# Designing a minibinder against a DUF4440 protein

The target is a DUF4440 domain-containing protein from Bacillaceae.

Target sequence: MEQSHSNIQVRQDTRKLGEILSDDFFEIGSSGNTCNKEDCLESGVILTEMSLHNYQINLLADDVILATYYLVDKTRNRNTLRSSIWKHINGRWQLYFHQGTKTELQLVEFRNNRKNL

Starting binder sequence: QLSAVLSERELIIIFDLISLKPRRPYKVKVEFDSGNIITITANKDGATIRFERPLPDGSIREDERTLN

Here is the predicted structure of the unmutated complex.
Amino acid sequence: MEQSHSNIQVRQDTRKLGEILSDDFFEIGSSGNTCNKEDCLESGVILTEMSLHNYQINLLADDVILATYYLVDKTRNRNTLRSSIWKHINGRWQLYFHQGTKTELQLVEFRNNRKNL
Amino acid sequence: QLSAVLSERELIIIFDLISLKPRRPYKVKVEFDSGNIITITANKDGATIRFERPLPDGSIREDERTLN
Repeated sequence: MEQSHSNIQVRQDTRKLGEILSDDFFEIGSSGNTCNKEDCLESGVILTEMSLHNYQINLLADDVILATYYLVDKTRNRNTLRSSIWKHINGRWQLYFHQGTKTELQLVEFRNNRKNL
Repeated sequence: QLSAVLSERELIIIFDLISLKPRRPYKVKVEFDSGNIITITANKDGATIRFERPLPDGSIREDERTLN
């Protein structure tokens, strides 16, 4: 066998990601870098422990969803704000856009700010 | 498959998780304003999704599903 267990799992996870991303997917990373679908399929981030808070889905249209949440990244010991736009294309939901933004807001401050909007 | 047993909202959350490009082993906890919790635990052998929903009587309904 030419591949390790971790290598097989990476290929399976990459295939699943390729099925989820729309062909015109675009991402703005929390570092300020950007990537398209091909870039994101080739890159990897080792993220072993995280929590998502106040995960919210807004149906903007019958075929468009905006998801927002606060992410605690325990692997990198940092927090980010996340936004995703999903589109229903060819009978399935596909990720069209994702953006992460590093934040100094604590979770309680995020929750208070969301209430005032 | 996953779509056969999960709500549309749950699928979007799982897909959002996958978009973060986690590497196994990993553990992710998603907490909603309702108090519902989804925990995804993945290792080299597979992944599980655990659902916890607090009920009005103070008890917690739990479900668990195995992925792939």

Every structure and every judgment about binding here comes from computational prediction, not from measurement.

## 1. F15Y+I18L

The starting binder is the first template, the design to beat. What happens when F15Y+I18L adds a hydroxyl and moves a side-chain branch in its first helix?

Result: The variant scores far above the template and replaces it. Binder Tyr15 lies against target Ile20 and Trp86, as the phenylalanine does, while binder Leu18 keeps target Ile20 but loses target Leu17. These contacts do not explain so large a gain, and neither mutation can be credited alone.

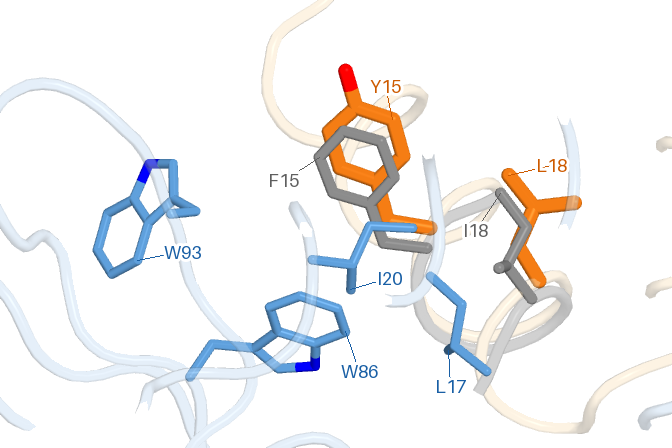
F15Y+I18L, with old side chains in gray, new ones in orange, and target Leu17, Ile20, Trp86 and Trp93 in blue. These views use one predicted model apiece and draw its polar contacts as dashes; the description keeps to bonds found in a majority of the models.

## 2. S19R+R24K

How does the binder fare with S19R+R24K, which puts an arginine in the helix and trades one in a loop for lysine?

Result: Predicted affinity decreases sharply. Binder Arg19 forms a salt bridge with target Glu27 and a hydrogen bond with target His98, but sits near the like charge of target Arg82. Binder Lys24, though still positive, loses the arginine's contact with target Gln9 and its salt bridge to target Asp13. Either the repulsion or the lost contacts could be responsible.

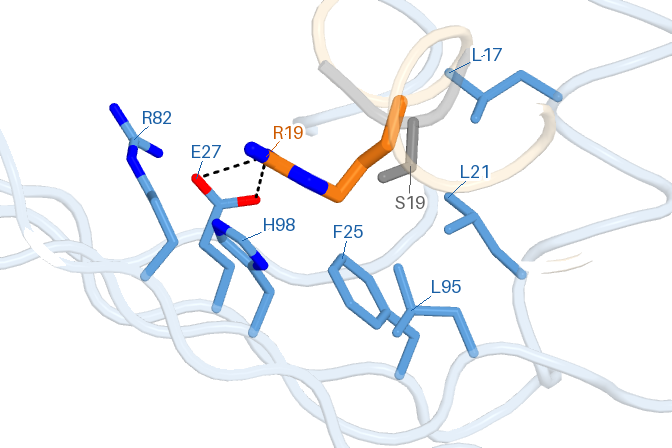
S19R among target residues including Leu17, Glu27, Arg82 and His98.

## 3. K29T+V30E

What does K29T+V30E do by removing a positive charge from the binder's first strand and adding a negative one?

Result: This is a poorer predicted binder, and its pose shifts. Binder Lys29 makes backbone hydrogen bonds with target Met50 and Leu52, whereas Thr29 only grazes that target strand. Binder Glu30 bonds to the backbone of target Leu52 but lacks the valine's contact with target Tyr55. The pair appears to disturb the strand pairing between the proteins.

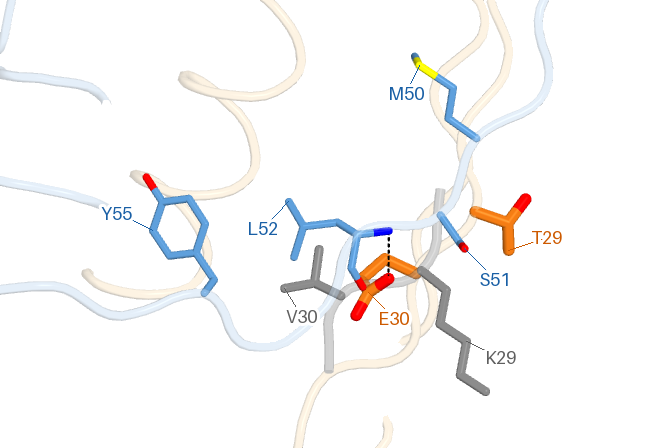
K29T+V30E beside target Met50, Ser51, Leu52 and Tyr55.

## 4. K21Q

What follows when K21Q replaces a charged amine with a neutral amide in the loop after the helix?

Result: The mutation is predicted to be strongly deleterious. Binder Lys21 rests against target Leu17 and Val45 and hydrogen-bonds to target Ser43. Glutamine finds no lasting partner, and the binder moves. Lysine probably suits this spot because its long hydrocarbon stem can cover nonpolar residues while its tip reaches a polar one.

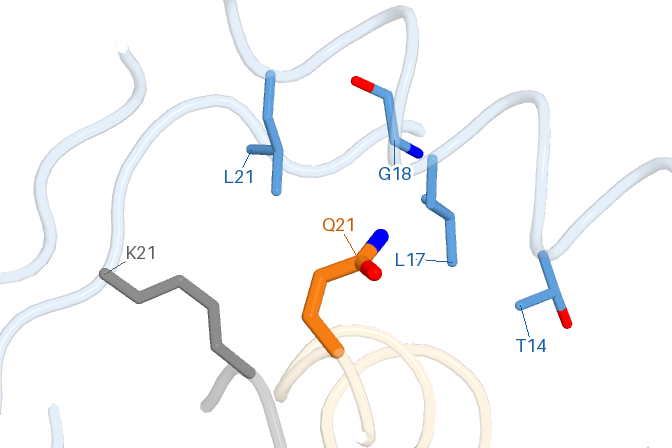
K21Q near target Thr14, Leu17, Gly18 and Leu21, with the old binder laid onto the new pose.

## 5. D16V+D45Y

Suppose two binder aspartates, one in the helix and one in a loop, become more hydrophobic. Where does D16V+D45Y rank?

Result: It scores far below the template, in an altered pose. Binder Asp16 hydrogen-bonds to target Tyr55 and Ser84; valine touches target Ile20 and Trp86 but cannot make those bonds. Binder position 45 goes from brushing target Gln9 to having no steady contact. The lost hydrogen bonds are the likelier cause, though this pair cannot establish that.

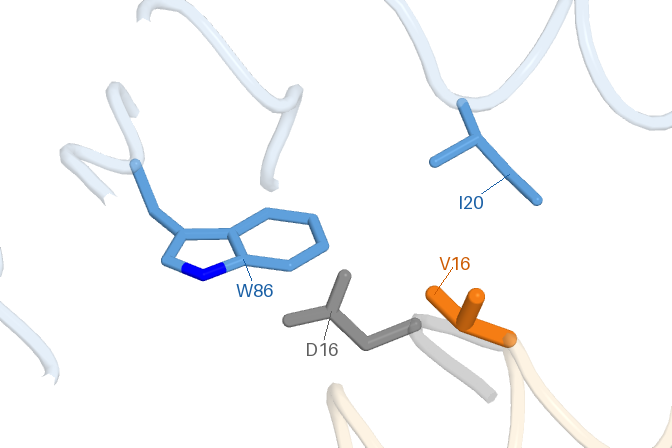
D16V with target Ile20 and Trp86, the old binder superimposed on the new pose.

## 6. L17A+D33N

L17A+D33N trims a helix side chain and neutralizes a loop charge. Which way does the prediction move?

Result: Predicted affinity increases greatly, and this variant becomes the template. Binder Ala17 still reaches target Leu52, and binder Leu20 gains contact with target Leu71. Binder Asn33 gives up the aspartate's hydrogen bond to target Asn54 and its salt bridge to target Arg114. The smaller alanine may let the helix settle differently, but the contacts offer no clear explanation, and the two effects cannot be separated.

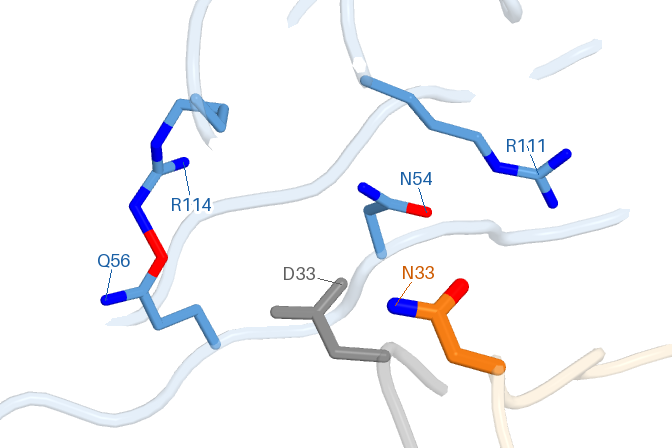
D33N alongside target Asn54, Gln56, Arg111 and Arg114.

## 7. R24F

What is the effect of R24F, which places an aromatic ring in the loop between the binder's helix and first strand?

Result: By the model, the variant is much less likely to bind. Binder Arg24 hydrogen-bonds to target Gln9 and forms a salt bridge with target Asp13. Phenylalanine merely leans on that aspartate, and an uncharged ring with no donor groups seems a poor match for this polar patch.

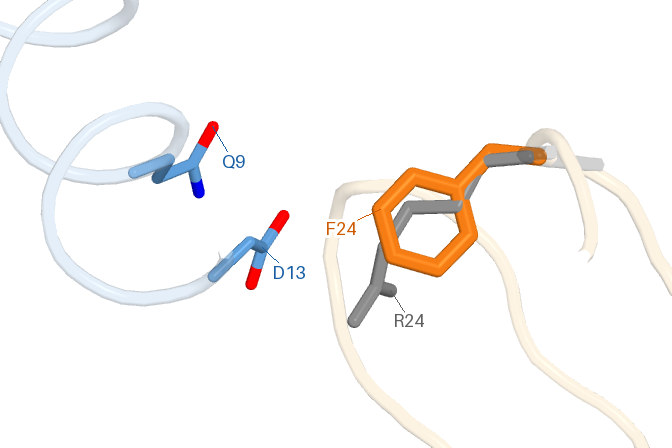
R24F facing target Gln9 and Asp13.

## 8. D16A

And if D16A cuts the helix aspartate back to a methyl group?

Result: The variant is a far poorer predicted binder, and the model cannot place it on the target with confidence. In the template, binder Asp16 hydrogen-bonds to target Tyr55, Ser84 and Trp86. A carboxylate can accept bonds from their hydroxyls and indole NH, which alanine cannot, so this network probably anchors the helix.

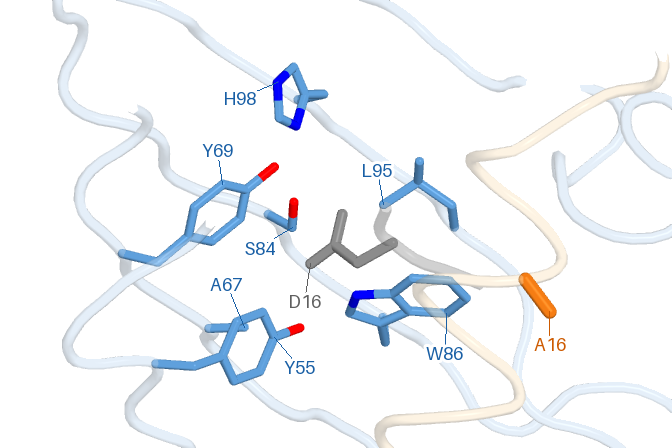
D16A laid onto the earlier design's pose, amid target residues including Tyr55, Tyr69, Ser84 and Trp86.

## 9. P22A+V28M

Binder Pro22 and Val28 both touch target Met50. What comes of changing them together with P22A+V28M?

Result: The pair is predicted to be highly deleterious. Binder Ala22 only skims the target, while binder Met28 reaches both target Met50 and Leu52. Farther off, binder Asp16 loses its bond to target Ser84, and binder Ile12 loses target Trp86. A looser loop or a bulkier strand residue could each unsettle the helix.

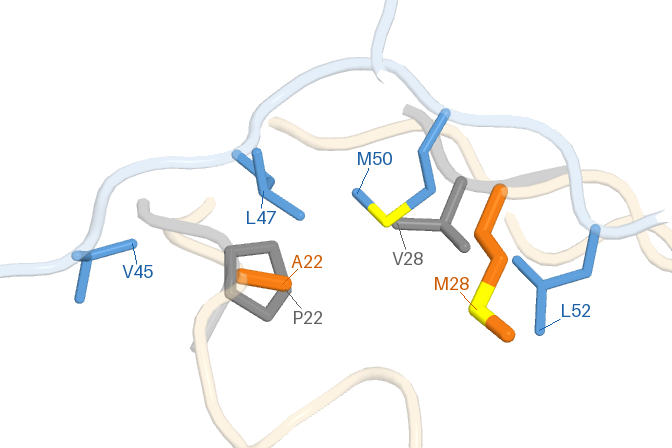
P22A+V28M with target Val45, Leu47, Met50 and Leu52.

## 10. Y15L+Y26P

How does the model respond to Y15L+Y26P, which replaces one binder tyrosine in the helix and another in the first strand?

Result: The variant scores far below the template, with no reliable placement. In the template, binder Tyr15 meets target Ile20 and Trp86, and binder Tyr26 meets target Thr48. Leucine offers less surface, and proline lacks the backbone NH that strands use for pairing, so either might account for the decline.

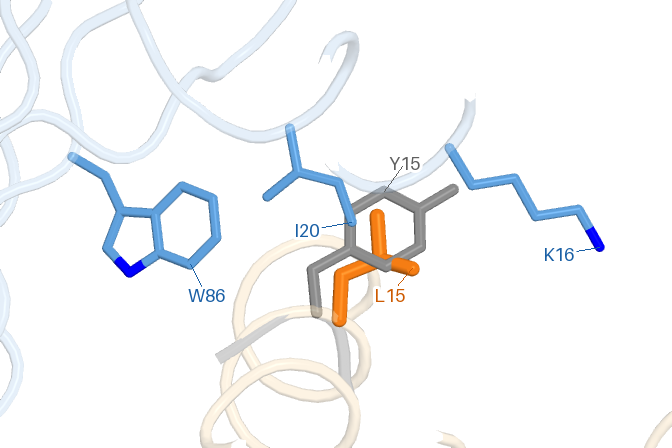
Y15L next to target Lys16, Ile20 and Trp86.

## 11. S19L

Binder Ser19 makes only glancing contact with target Leu17, Ile20 and Leu95. What does a larger, nonpolar side chain do here, in S19L?

Result: Predicted affinity decreases steeply. Leucine does nestle against target Leu17, Phe25, Leu95 and His98, but binder Asp16 loses its hydrogen bond to target Trp86, and binder Ala17 leaves target Leu52. Together with the arginine in variant 2, this suggests that bulk at position 19 costs more than its new contacts return.

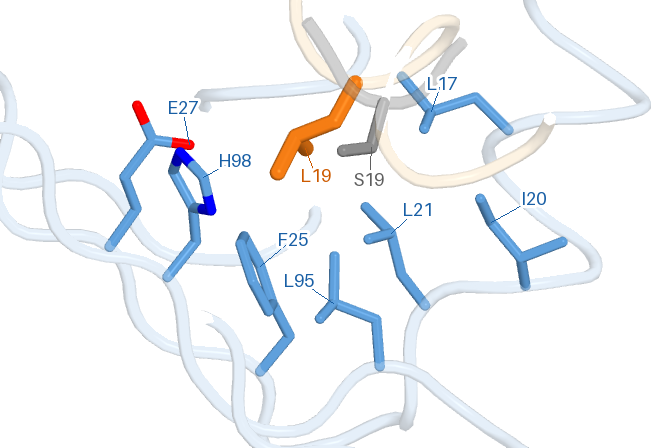
S19L surrounded by target residues including Leu17, Phe25, Leu95 and His98.

## 12. R24P+K27R

What about R24P+K27R, which stiffens the loop and exchanges one basic strand residue for another?

Result: This is a much poorer predicted binder. Binder Arg27 preserves the backbone hydrogen bonds to target Thr48 and Met50, but binder Pro24 hardly reaches target Gln9 and Asp13 and bonds to neither. The loop mutation is the stronger suspect, although it is not tested alone.

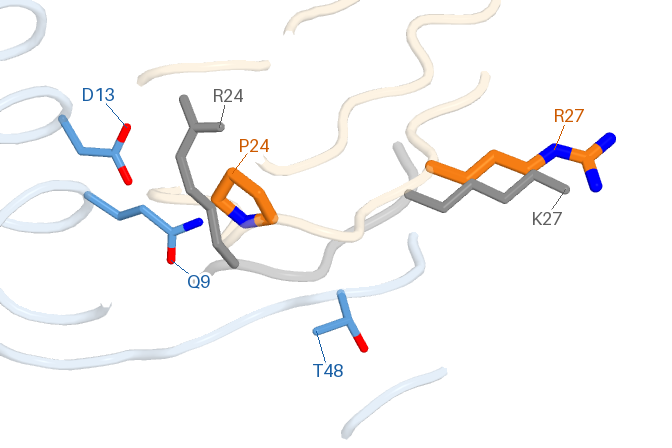
R24P+K27R with target Gln9, Asp13 and Thr48.

## 13. I13M+R24H

I13M+R24H brings a flexible methionine to the helix and an imidazole ring to the loop. How does it compare?

Result: It scores far below the template. Binder Met13 touches target Tyr55 just as isoleucine does. Binder His24 keeps a hydrogen bond to target Gln9 but, being shorter and mostly neutral, makes no salt bridge with target Asp13, which may be the costly difference.

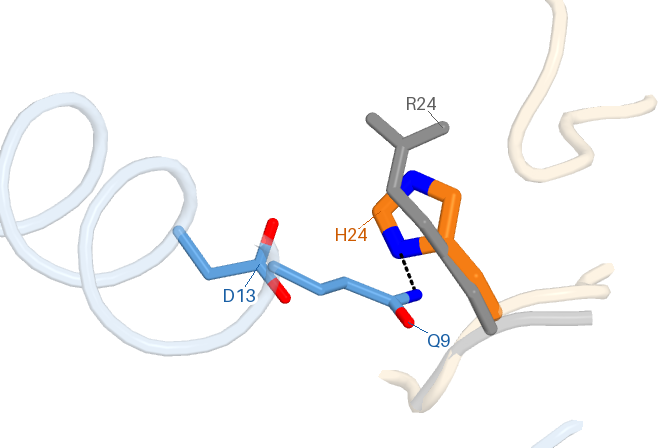
R24H beside target Gln9 and Asp13.

## 14. S3D+D16A

What happens when S3D+D16A adds an aspartate near the binder's N-terminus and removes the one at position 16, leaving net charge unchanged?

Result: The model finds binding far less likely, and the pose changes. Binder position 3 has no steady target contact before or after. Binder Ala16 touches target Trp86 but makes none of the aspartate's hydrogen bonds. Variant 8 shows that D16A suffices for a large decline, and a charge placed elsewhere evidently does not compensate.

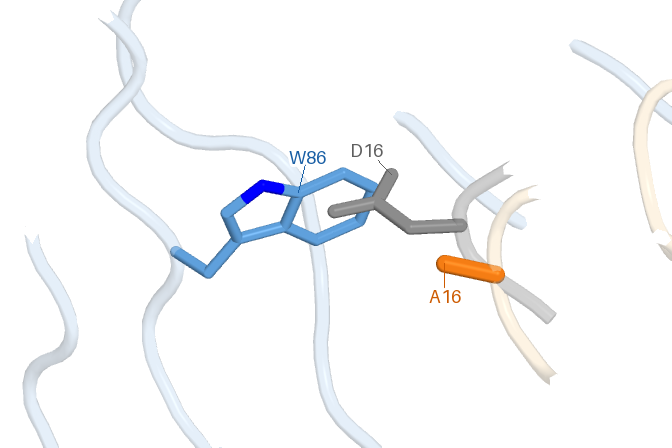
D16A and target Trp86, with the old binder overlaid on the new pose.

## 15. P25V

Binder Pro25 sits just before the first strand and only brushes target Thr48. What does P25V do?

Result: The mutation is predicted to be severely deleterious, and no trustworthy arrangement of the complex emerges. So light a contact cannot explain this. Proline's restricted backbone may instead shape the turn that presents binder Arg24 and the following strand to the target.

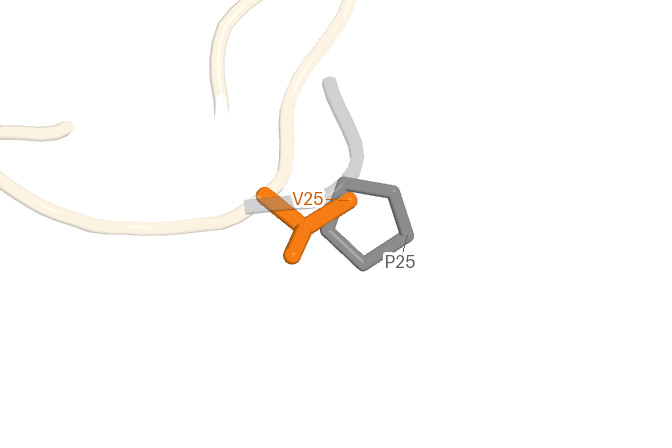
P25V laid onto the earlier design's pose, with no target residue near enough to draw.

## 16. R24H

How does R24H behave on its own, with binder Ile13 left in place?

Result: Predicted affinity decreases by a wide margin. Here binder His24 touches target Gln9 and hydrogen-bonds to target Asp13, yet forms no salt bridge. This mutation alone could therefore account for variant 13. Taken with lysine, phenylalanine and proline, histidine suggests that the site favors arginine's combination of reach, charge and multiple donors.

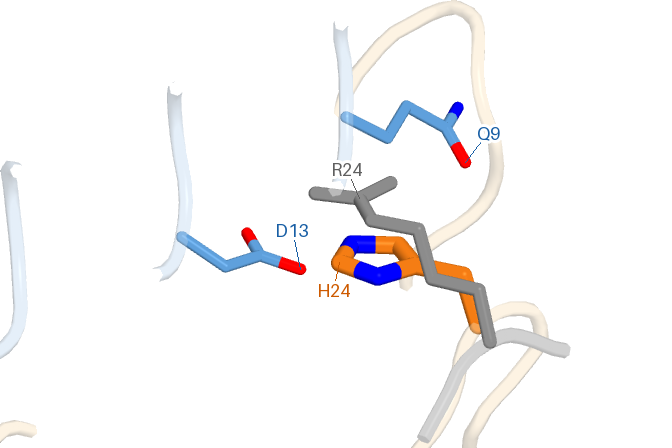
R24H near target Gln9 and Asp13.

## 17. I12V+L20E

Where does the binder stand after I12V+L20E shortens one helix side chain and makes another acidic?

Result: It is a far poorer predicted binder. Binder Val12 retains target Trp86 and Trp93. Binder Glu20 gains hydrogen bonds to target Tyr69 and His98 and a salt bridge to target Arg82, but still lies against the target's nonpolar Met50 and Leu71. Burying a charge there may cost more than those bonds repay, though the smaller valine could also contribute.

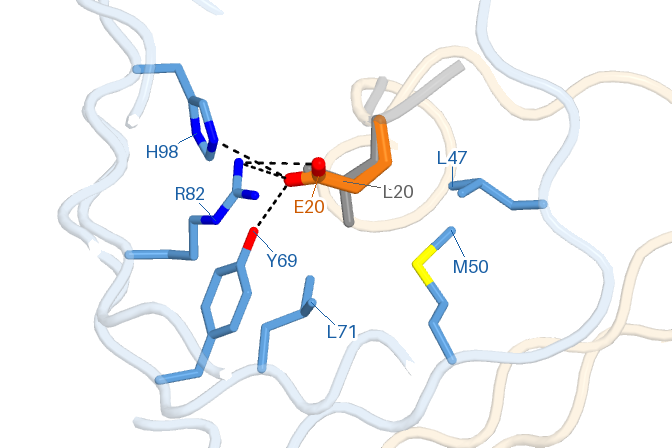
L20E among target Leu47, Met50, Tyr69, Leu71, Arg82 and His98.

## 18. I12L

What does I12L do by moving a branch one carbon farther from the helix backbone?

Result: The mutation is predicted to be beneficial and is carried forward. Binder Leu12 keeps target Trp86 and Trp93 and adds target Ile57 and Ile65. Leucine's shape seems to fill this hydrophobic pocket better, outweighing losses elsewhere, such as the hydrogen bond from binder Lys21 to target Ser43.

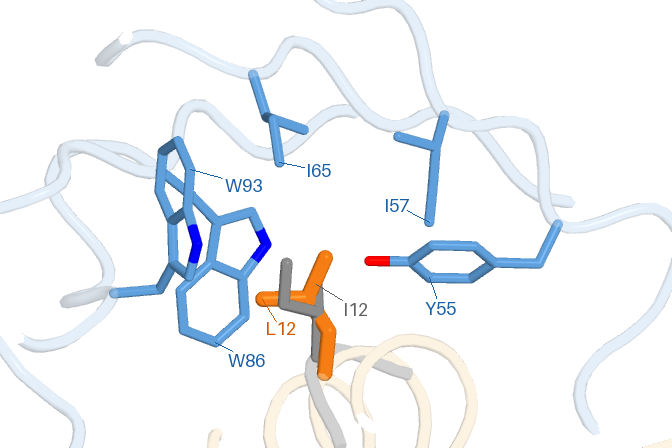
I12L with target Tyr55, Ile57, Ile65, Trp86 and Trp93.

## What the predictions favor

The best design overall is variant 18, which carries I12L+F15Y+L17A+I18L+D33N. It scores far above the starting binder, and its interface is predicted with confidence.

Final sequence: QLSAVLSERELLIIYDALSLKPRRPYKVKVEFNSGNIITITANKDGATIRFERPLPDGSIREDERTLN

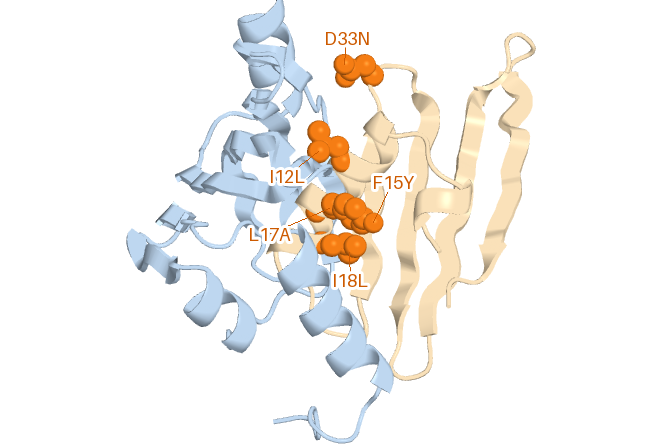
The whole final complex, with the target in pale blue, the binder in pale orange, and side chains that differ from the start as orange spheres.

On the binder's helix, the predictions favor an aspartate at position 16, bonded to target Tyr55, Ser84 and Trp86, with hydrophobic neighbors. Binder Leu12 fits among target Ile57, Ile65, Trp86 and Trp93, binder Ile13 meets target Tyr55, and binder Leu20 covers target Met50 and Leu71. Binder Tyr15 ends up against target Ile20 and hydrogen-bonded to target Lys16, although it, like binder Ala17, Leu18 and Asn33, is supported only as part of a pair.

In the binder's loop, they favor Lys21 lying along target Leu17, Arg24 engaging target Gln9 and Asp13, and a proline at position 25. In its first strand, positions 27, 29 and 31 pair through their backbones with target Thr48, Met50 and Leu52, so side chains there should probably preserve that geometry. Binder Glu31 also adds a salt bridge to target Arg111.

The predictions argue against replacing binder Asp16, Lys21, Arg24 or Pro25, and against enlarging Ser19. Paired mutations cast more tentative doubt on acids at binder positions 20 and 30, proline at 26, and the loss of Pro22. Extra contacts do not by themselves make a better predicted binder, least of all when they come at the expense of the hydrogen bonds around binder Asp16.